# Shaping a helical minibinder for a UBN2 domain

A tryptophan on the first helix of the target is the landmark of this binding site. The target is a UBN2 domain-containing protein from *Dorcoceras hygrometricum*, and its partner is a minibinder of 91 residues. All structures here are computed, and every effect described rests on a predicted rating of the interface rather than on a measurement.

Target sequence: MFSKIQTCTIAREIWEKLTQICEGNEETKENKVIVALRKFELIKMKPEETMTEFDERFSSLVIELARLNKTYRNRELDLKVMQALPKE

Starting binder: SNYIRVLYNVYLANERQLRRMLRMLKKKRAIILREIAKLESSGDDSDENKQLLEAYKIALAMADEQIADTRENMKDTAEEIESLRAMLAAQ

Co-folded model of the target and the binder:
């Protein structure tokens, strides 16, 4: 009888290996995830930034997170944009 | 308004990346299916091979779940894009 924990561990190792084959090195990706998540947590429109500049910066961050297998539901994106824009 | 324009562009960027994710998930799933087929046809009934086969089946379930989640997110995003596009056209 095999341990369910051992089998789940093997499955995760398979998944990580497939990620390397299909998407690139997991170690490098983990460092990028930490940096990108912190950027997402802290992102705000800067005082002298135009709406176009902010749009590009925020969109680029969403793209970066998605390449790192971090995507967001529309509600989460709505809330973050609302928090990131200055008050009217 | 500026808010609606920003959301529209953010949703477009998200949609493009969700499509990329779906393609990569399907590639992972195809590899998993090929490995399952190899193990099932190998004739190796050892406990180690049975455990490996079960691990691949768990990995397949992970792929299917992520594909379903990605497709649901893509559908929701497409609907919101059309709604935002209509709002921008009315300005």
């Amino acid at each position: 009888m095999f341990s369910k924990i051992q089998t789940c561990t093997i499955a995760r190792e398979i998944w990580e290996k497939l990620t390397q084959i299909c998407e690139g090195n997991e170690e490098t990706k983990e460092n990028k995830v930490i940096v990108a998540l912190r950027k997402f947590e802290l992102i705000k429109m800067k005082p002298e930034e135009t709406m176009t500049e902010f749009d590009e910066r925020f969109s680029s961050l969403v793209i970066e997170l998605a390449r790192l297998n971090k995507t967001y539901r529309n509600r989460e994106l709505d809330l973050k944009v609302m928090q990131a824009l200055p008050k009217e | 308004s500026n808010y609606i324009r920003v959301l529209y562009n953010v949703y477009l960027a998200n949609e493009r990346q969700l499509r990329r994710m779906l393609r990569m998930l399907k590639k992972k799933r195809a590899i998993i299916l090929r490995e399952i087929a190899k193990l099932e046809s190998s004739g190796d009934d050892s406990d180690e091979n049975k455990q490996l086969l079960e691990a691949y089946k768990i990995a397949l379930a992970m792929a299917d779940e992520q594909i379903a989640d990605t497709r649901e997110n893509m559908k929701d995003t497409a609907e919101e894009i059309e709604s935002l596009r209509a709002m921008l056209a009315a300005q």

Both binder helices meet target Trp15. Helix 1 also runs past target Phe58 and Asp78, while helix 2 lies along target Thr7 to Ile14. Residues belong to the binder unless marked as the target's. Each mutant is built on, and compared with, the best design so far, called the parent sequence.

## p.Val6Arg + p.Met21Phe

Introduced into the binder, these helix 1 swaps give a predicted affinity that is compromised. Val6 rests on target Met51 and Phe54, and Met21 on target Thr71, but neither replacement finds a steady partner. The binder shifts, and Tyr3 leaves target Val81 and Met82. A long, charged arginine probably suits the hydrophobic patch poorly, though phenylalanine may share the blame.

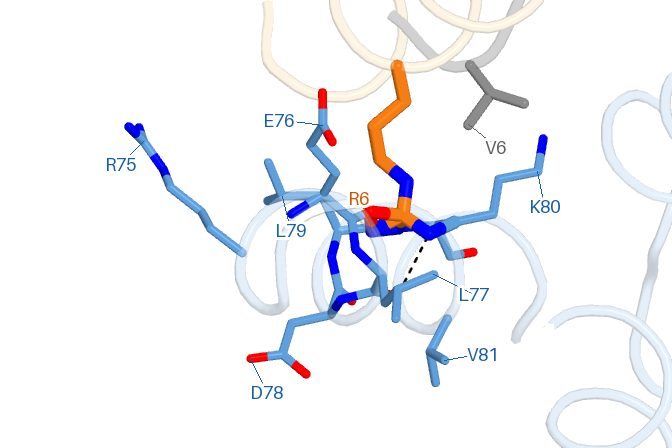
The p.Val6Arg swap near target Arg75 to Val81, with the old binder overlaid on the new pose, the old side chain gray, the new one orange and target residues blue. Dashes in these pictures mark polar contacts in a single prediction; the description keeps to bonds found in a majority of the models.

## p.Val10Ile + p.Met21His + p.Glu80Asp

For this mutant, the predicted binding verdict is favorable. Ile10 keeps valine's contact with target Phe58 but not with Leu77. His21 adds target Asn69 to methionine's contact with Thr71. On helix 2, Asp80 hydrogen-bonds to target Asn74, which glutamate only grazes. Better polar matching may contribute, but the effects cannot be separated. All three swaps enter the parent sequence.

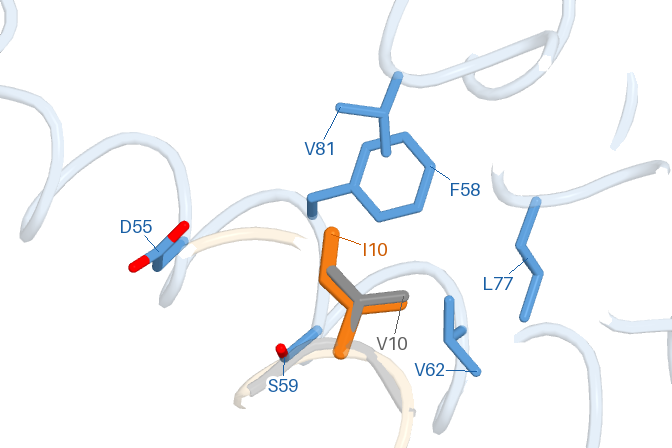
The p.Val10Ile swap beside target Phe58, Val62 and Leu77.

## p.Asn2Gly + p.Tyr11Phe

Taken as a whole, this mutant is expected to bind far more tightly than the parent sequence. Gly2 gives up most of asparagine's contact with target Met51. Phe11 loses tyrosine's hydrogen bond to target Asp78, stays against target Asn74 and reaches target Leu77. Meanwhile, Tyr3 gains a hydrogen bond to that same aspartate, so removing one hydroxyl may let another serve it better. Both swaps are carried forward.

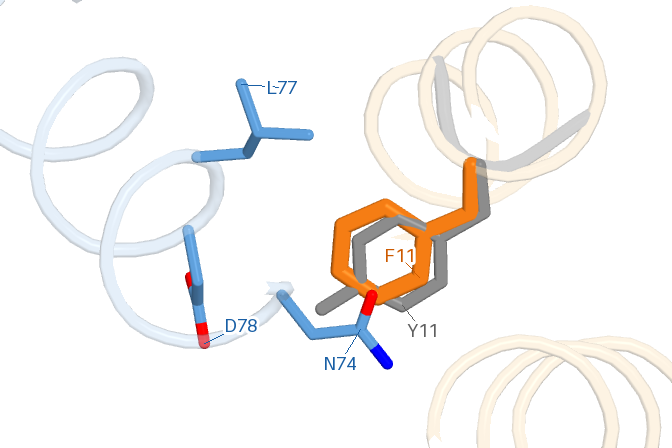
The p.Tyr11Phe swap beside target Asn74, Leu77 and Asp78.

## p.Phe11Tyr + p.Asp47Tyr

Together, these swaps give a computed affinity that is severely compromised. Tyr11 regains its bond to target Asp78 and loses target Leu77. On helix 2, Tyr47 lies against target Phe2, which aspartate hardly reaches. Although each mutant carries a second swap, this result and the previous one suggest that position 11 prefers a ring without a hydroxyl. An extra hydrogen bond need not be a gain.

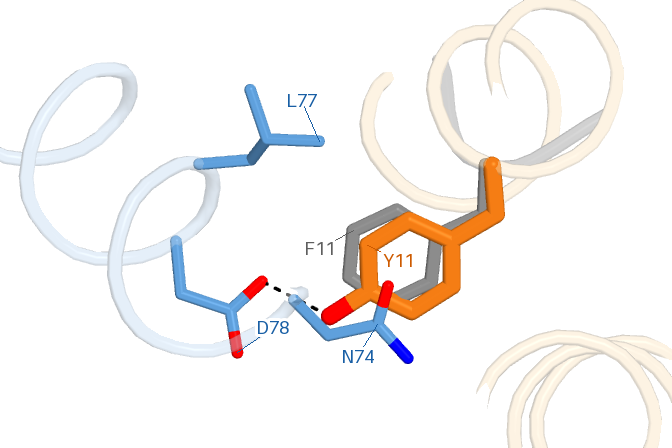
The p.Phe11Tyr swap with target Asn74, Leu77 and Asp78.

## p.Phe11Met + p.Ile58Leu

Here the modelled binding verdict is unfavorable. Met11 retains target Asn74 but loses Leu77, perhaps because a flexible chain replaces a flat ring poorly. On helix 2, Leu58 adds target Cys8 to the existing contact with Ala11. Elsewhere, hydrogen bonds disappear between Asn14 and the target Tyr72 backbone, and between Gln51 and target Thr7.

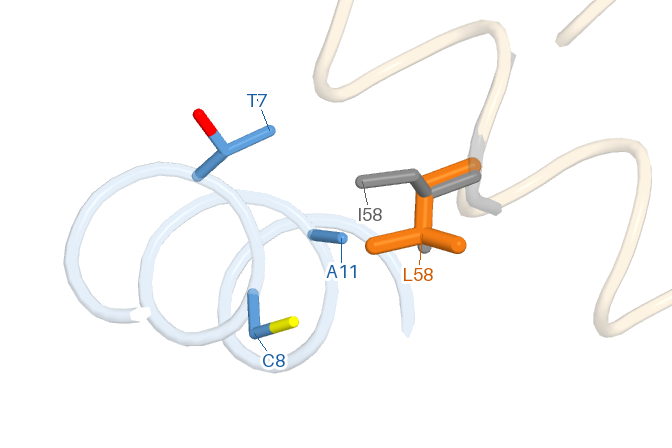
The p.Ile58Leu swap near target Thr7, Cys8 and Ala11.

## p.Ile10Phe + p.Leu25Val

This mutant is predicted to bind far less tightly than the parent sequence. Where isoleucine touches target Phe58, Phe10 also spreads over target Phe54, Asp55, Ser59 and Val81. The shorter Val25 almost loses target Trp15. The ring may crowd the interface despite its wider contact, and thinner cover on the tryptophan may add to the cost.

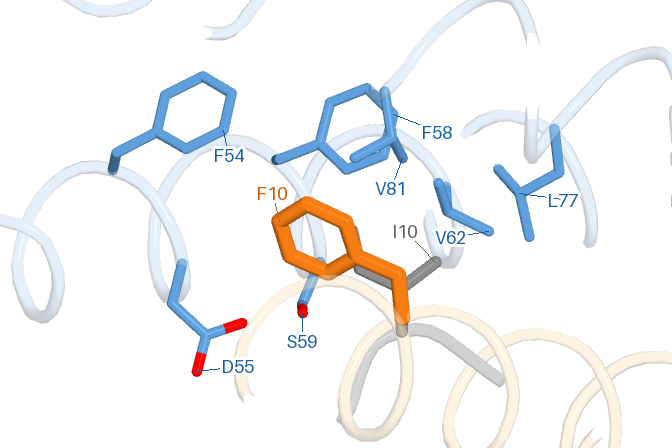
The p.Ile10Phe swap among target Phe54, Asp55, Phe58, Ser59 and Val81.

## p.Tyr3Phe + p.Arg20Lys + p.Asn73Leu

In the binder, these swaps give a predicted affinity that is sharply reduced. Phe3 gains target Met82 but cannot hydrogen-bond to target Asp78. Lys20 has no steady partner, whereas arginine sits near the like charge of target Arg67. Leu73 stays on target Arg73 but loses asparagine's bond to the target Tyr72 backbone, and the salt bridges from Glu72 and Asp76 to target Arg73 vanish. These polar losses plausibly explain the decline.

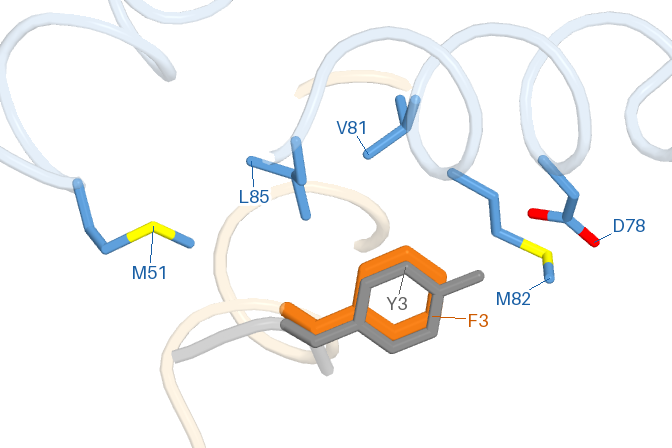
The p.Tyr3Phe swap near target Asp78, Val81, Met82 and Leu85.

## p.Ile10Ala + p.Asp76Asn

For this pair, the computed binding verdict is strongly unfavorable. Ala10 still touches target Phe58, but with much less hydrophobic surface to offer. On helix 2, neutral Asn76 keeps a backbone hydrogen bond with target Asn74 and forfeits the salt bridge to target Arg73. An underfilled interface, a lost charge pair or both could be responsible.

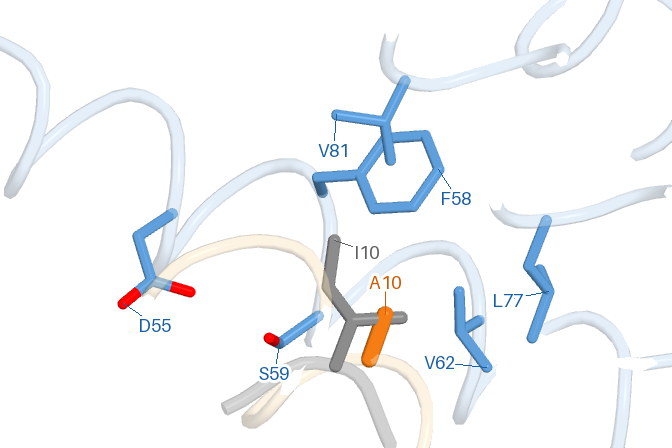
The p.Ile10Ala swap facing target Phe58 and its neighbors Val62 and Leu77.

## p.Ile10Phe + p.Gln66Val

As a whole, this mutant is expected to bind much more weakly than the parent sequence. Phe10 now reaches beyond target Phe58 to Val62 and Leu77, while Val66 on helix 2 loses glutamine's contact with target Trp15. Both Phe10 mutants fare badly, suggesting excess bulk, but both also give up contact with the tryptophan, so the cause remains open.

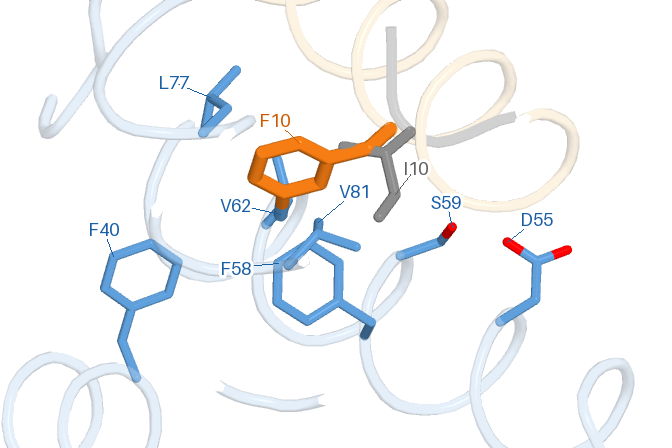
The p.Ile10Phe swap with target Phe58, Val62 and Leu77.

## p.Leu18Arg + p.Glu72Gly

These swaps give a modelled affinity that is greatly compromised. Leu18 on helix 1 rests on target Thr71, whereas arginine only brushes target Tyr72 and Asn74. Gly72 abolishes a salt bridge to target Arg73 and may loosen helix 2. His21 also leaves target Thr71, so a weaker hold on this loop is a likely explanation.

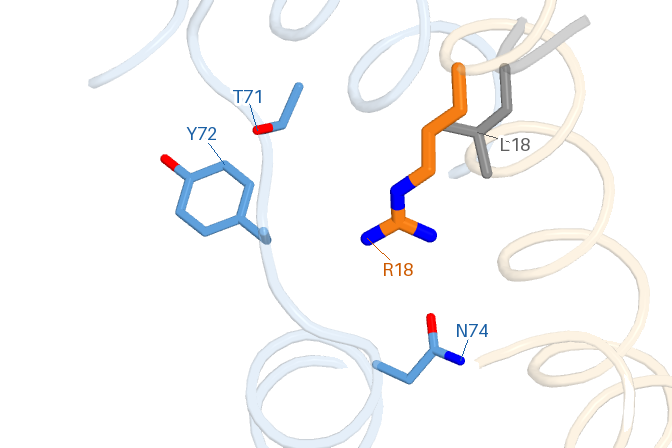
The p.Leu18Arg swap beside target Thr71, Tyr72 and Asn74.

## p.Leu7Glu + p.Gln51Ala + p.Ala59Arg

For this combination, the predicted binding verdict is unfavorable. Glu7 loses leucine's contact with target Val81 and brings a negative charge next to target Asp78. Ala51 retains target Phe2 but loses target Ile10 and the hydrogen bond to target Thr7. Arg59 reaches further than alanine, meeting target Trp15 and bonding to the target Ala11 backbone, yet this apparently fails to offset the repulsion and lost contacts.

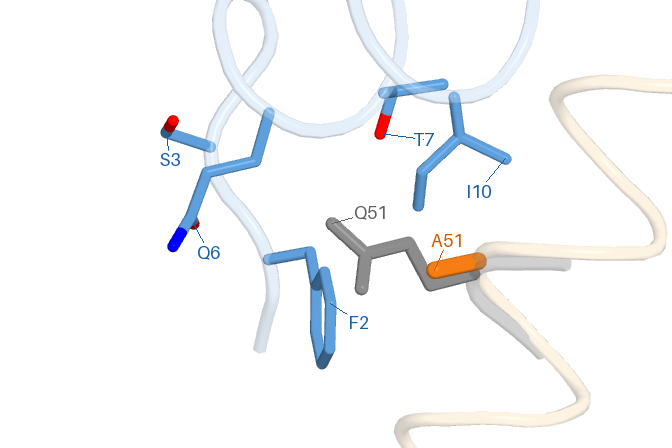
The p.Gln51Ala swap near target Phe2, Thr7 and Ile10.

## p.Lys27Arg + p.Met87Gln

This mutant may well bind about as tightly as the parent sequence, according to the prediction. Arg27 on helix 1 settles against target Cys22, which lysine only skims. Position 87 has no steady target contact with either side chain. Both positions appear peripheral, and the parent sequence is retained.

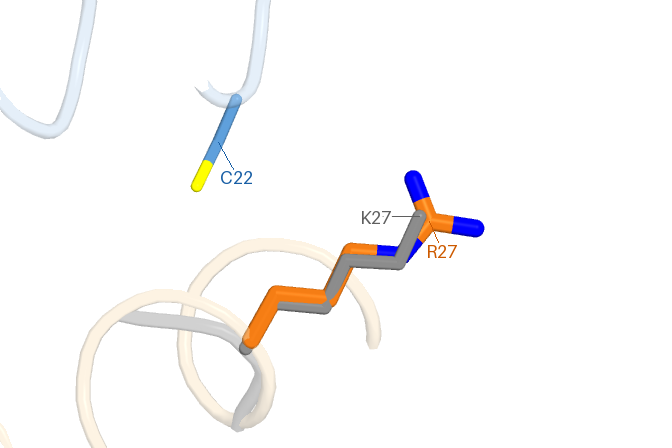
The p.Lys27Arg swap beside target Cys22.

## p.Ala13Lys + p.Ala63Gly + p.Asn73Gly

Introduced together, these swaps give a predicted affinity that is roughly conserved. Position 13 remains barely in reach of target Ser59, and Gly63 largely loses target Trp15. Gly73 drops the bond to the target Tyr72 backbone and only grazes target Arg73, while Asn14 gains a bond to target Asn74. Asn73 thus looks dispensable, at least in this setting. The swaps are not kept.

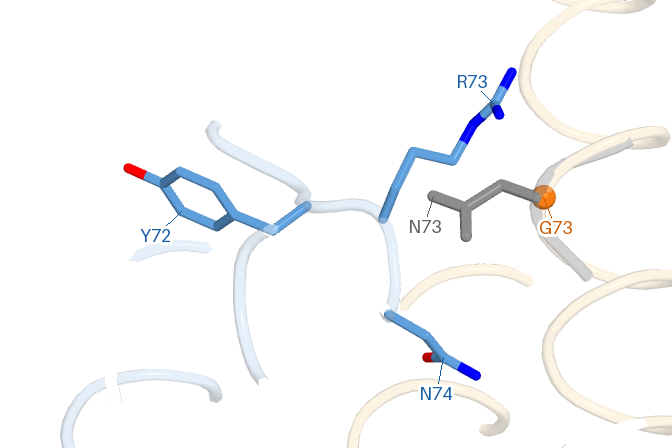
The p.Asn73Gly swap near target Tyr72, Arg73 and Asn74.

## p.Gly2Ser + p.Tyr8Phe + p.Asp69Glu

Here the computed binding verdict is neutral, and the parent sequence stands. Ser2 restores contact with target Met51, position 8 still lacks a steady partner, and position 69 remains at the fringe of target Arg73. This tolerance at position 2 hints that Phe11 matters more than Gly2 in their shared gain.

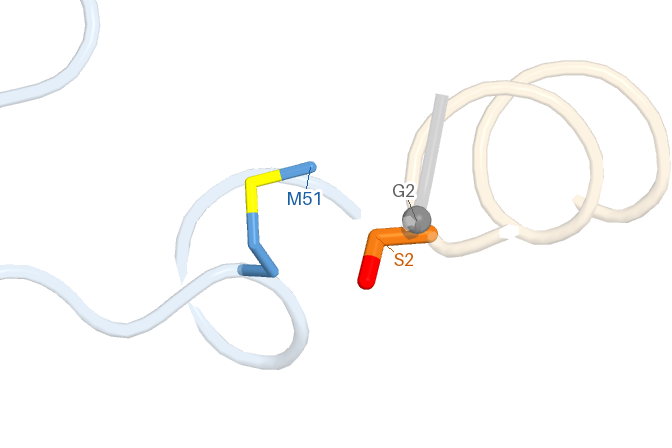
The p.Gly2Ser swap beside target Met51.

## p.Glu72Asp + p.Asp80Asn

This mutant is expected to bind about as tightly as the parent sequence, which stays in place. The shorter Asp72 preserves the salt bridge to target Arg73, suggesting that charge matters more than length. Asn80 loses its hydrogen bond to target Asn74, but Asn14 gains one and may compensate.

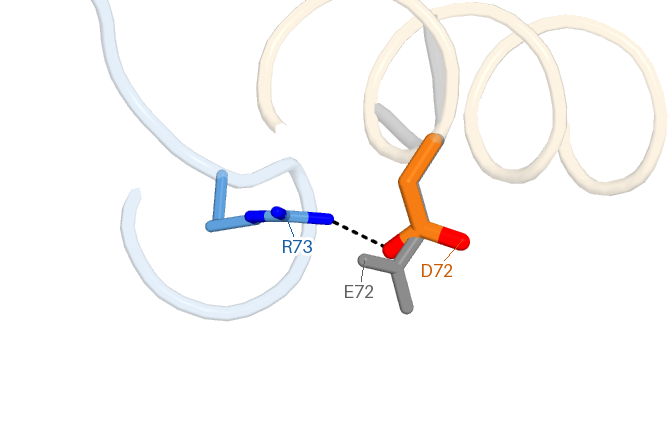
The p.Glu72Asp swap with target Arg73.

## p.Gln17Ala + p.Ala59Val

In the binder, this pair gives a predicted affinity that is improved. Ala17 on helix 1 keeps target Ile63 and gives up Ala66. Val59 on helix 2 fits against target Ala11, Ile14 and Trp15, all of which alanine scarcely touches. Arg20 also gains a salt bridge to target Glu23. Filling a hydrophobic gap is a plausible benefit, though neither swap is tested alone. Both join the parent sequence.

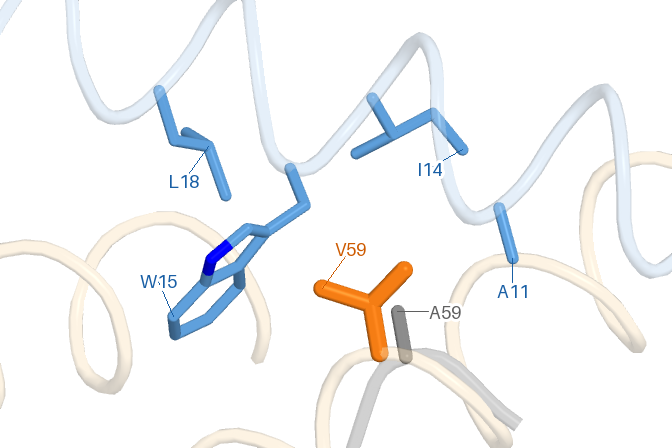
The p.Ala59Val swap among target Ala11, Ile14, Trp15 and Leu18.

## p.Ile10Arg + p.Phe11Ile + p.Asn14Tyr

For these helix 1 swaps, the modelled binding verdict is strongly unfavorable. Arg10 loses target Phe58, and Ile11 leaves target Asn74. Tyr14 abandons asparagine's bonds to target Tyr72 and Asn74 and lands on target Val35 and Arg38. The binder moves, detaching Tyr3 from its partners. Charge and bulk at this closely fitted surface probably disrupt the original pose.

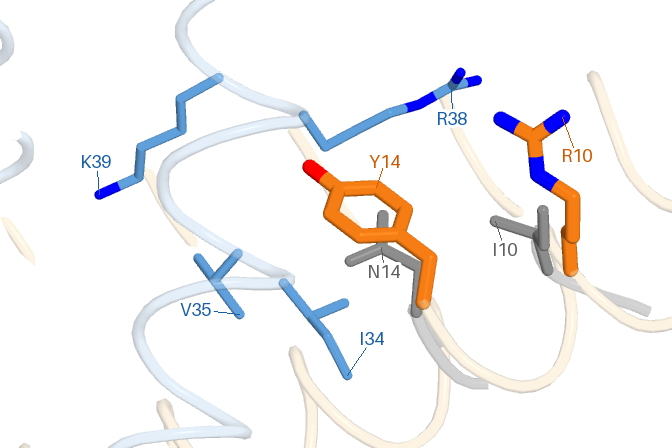
The p.Asn14Tyr and p.Ile10Arg swaps near target Ile34, Val35, Arg38 and Lys39, with the old binder overlaid on the new pose.

## p.Met24Val + p.Lys27Arg

Taken as a whole, this mutant is predicted to bind about as tightly as the parent sequence. Val24 keeps target Glu23 but loses Cys22, while Arg27 moves against that cysteine and bonds to its backbone. This edge of the site again seems tolerant, and neither swap is kept.

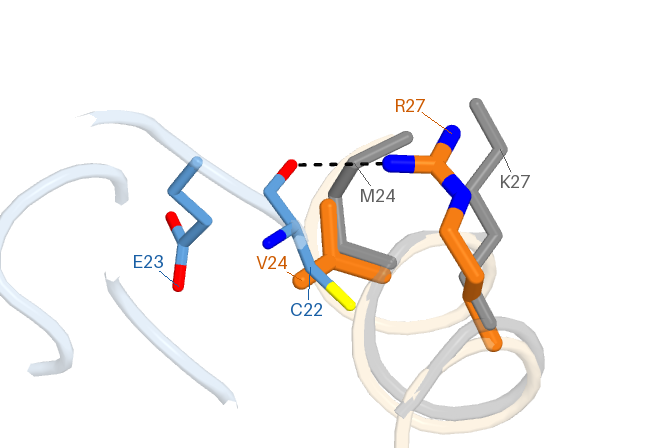
The p.Met24Val and p.Lys27Arg swaps beside target Cys22 and Glu23.

## What the target asks of a binder

The best design carries p.Asn2Gly + p.Val10Ile + p.Tyr11Phe + p.Gln17Ala + p.Met21His + p.Ala59Val + p.Glu80Asp. It is predicted to bind far better than the starting binder, with a confidently modelled interface.

Final binder: SGYIRVLYNIFLANERALRRHLRMLKKKRAIILREIAKLESSGDDSDENKQLLEAYKIVLAMADEQIADTRENMKDTAEDIESLRAMLAAQ

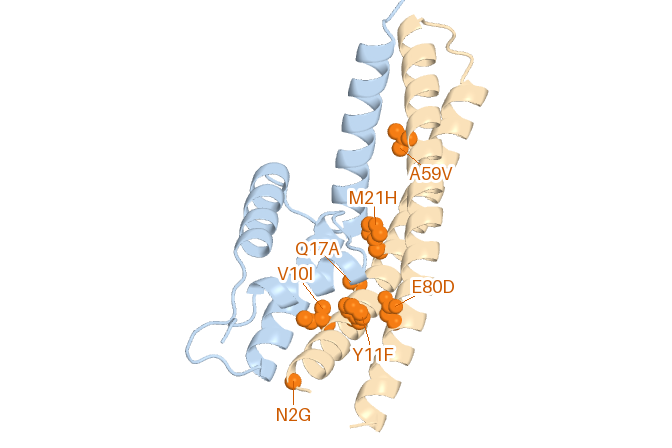
The final complex, with the target pale blue, the binder pale orange and side chains that differ from the start shown as orange spheres.

Because every mutant combines swaps, preferences at single positions remain inferences. On helix 1, the predictions favor aliphatic side chains at positions 6, 7 and 10 against target Phe54, Val81 and Phe58, respectively, with isoleucine at 10. They favor phenylalanine at 11 beside target Asn74, a tyrosine at 3 to bond with target Asp78, and a compact, polar Asn14. Leu18 and His21 cover target Thr71.

Around target Trp15, the predictions favor keeping Leu25 and Gln66 and placing a small branched hydrophobe at 59. They also favor acids at 72 and 76 for target Arg73, and Gln51 for target Thr7. Positions 2, 8, 24, 27, 69 and 87 appear tolerant of the swaps tried.

The predictions argue against arginine at 6, 10 or 18, an acid at 7 beside target Asp78, a hydroxyl on the ring at 11, and either alanine or phenylalanine at 10. Overall, they favor side chains matched in size and charge to their surroundings over those that simply touch more of the target.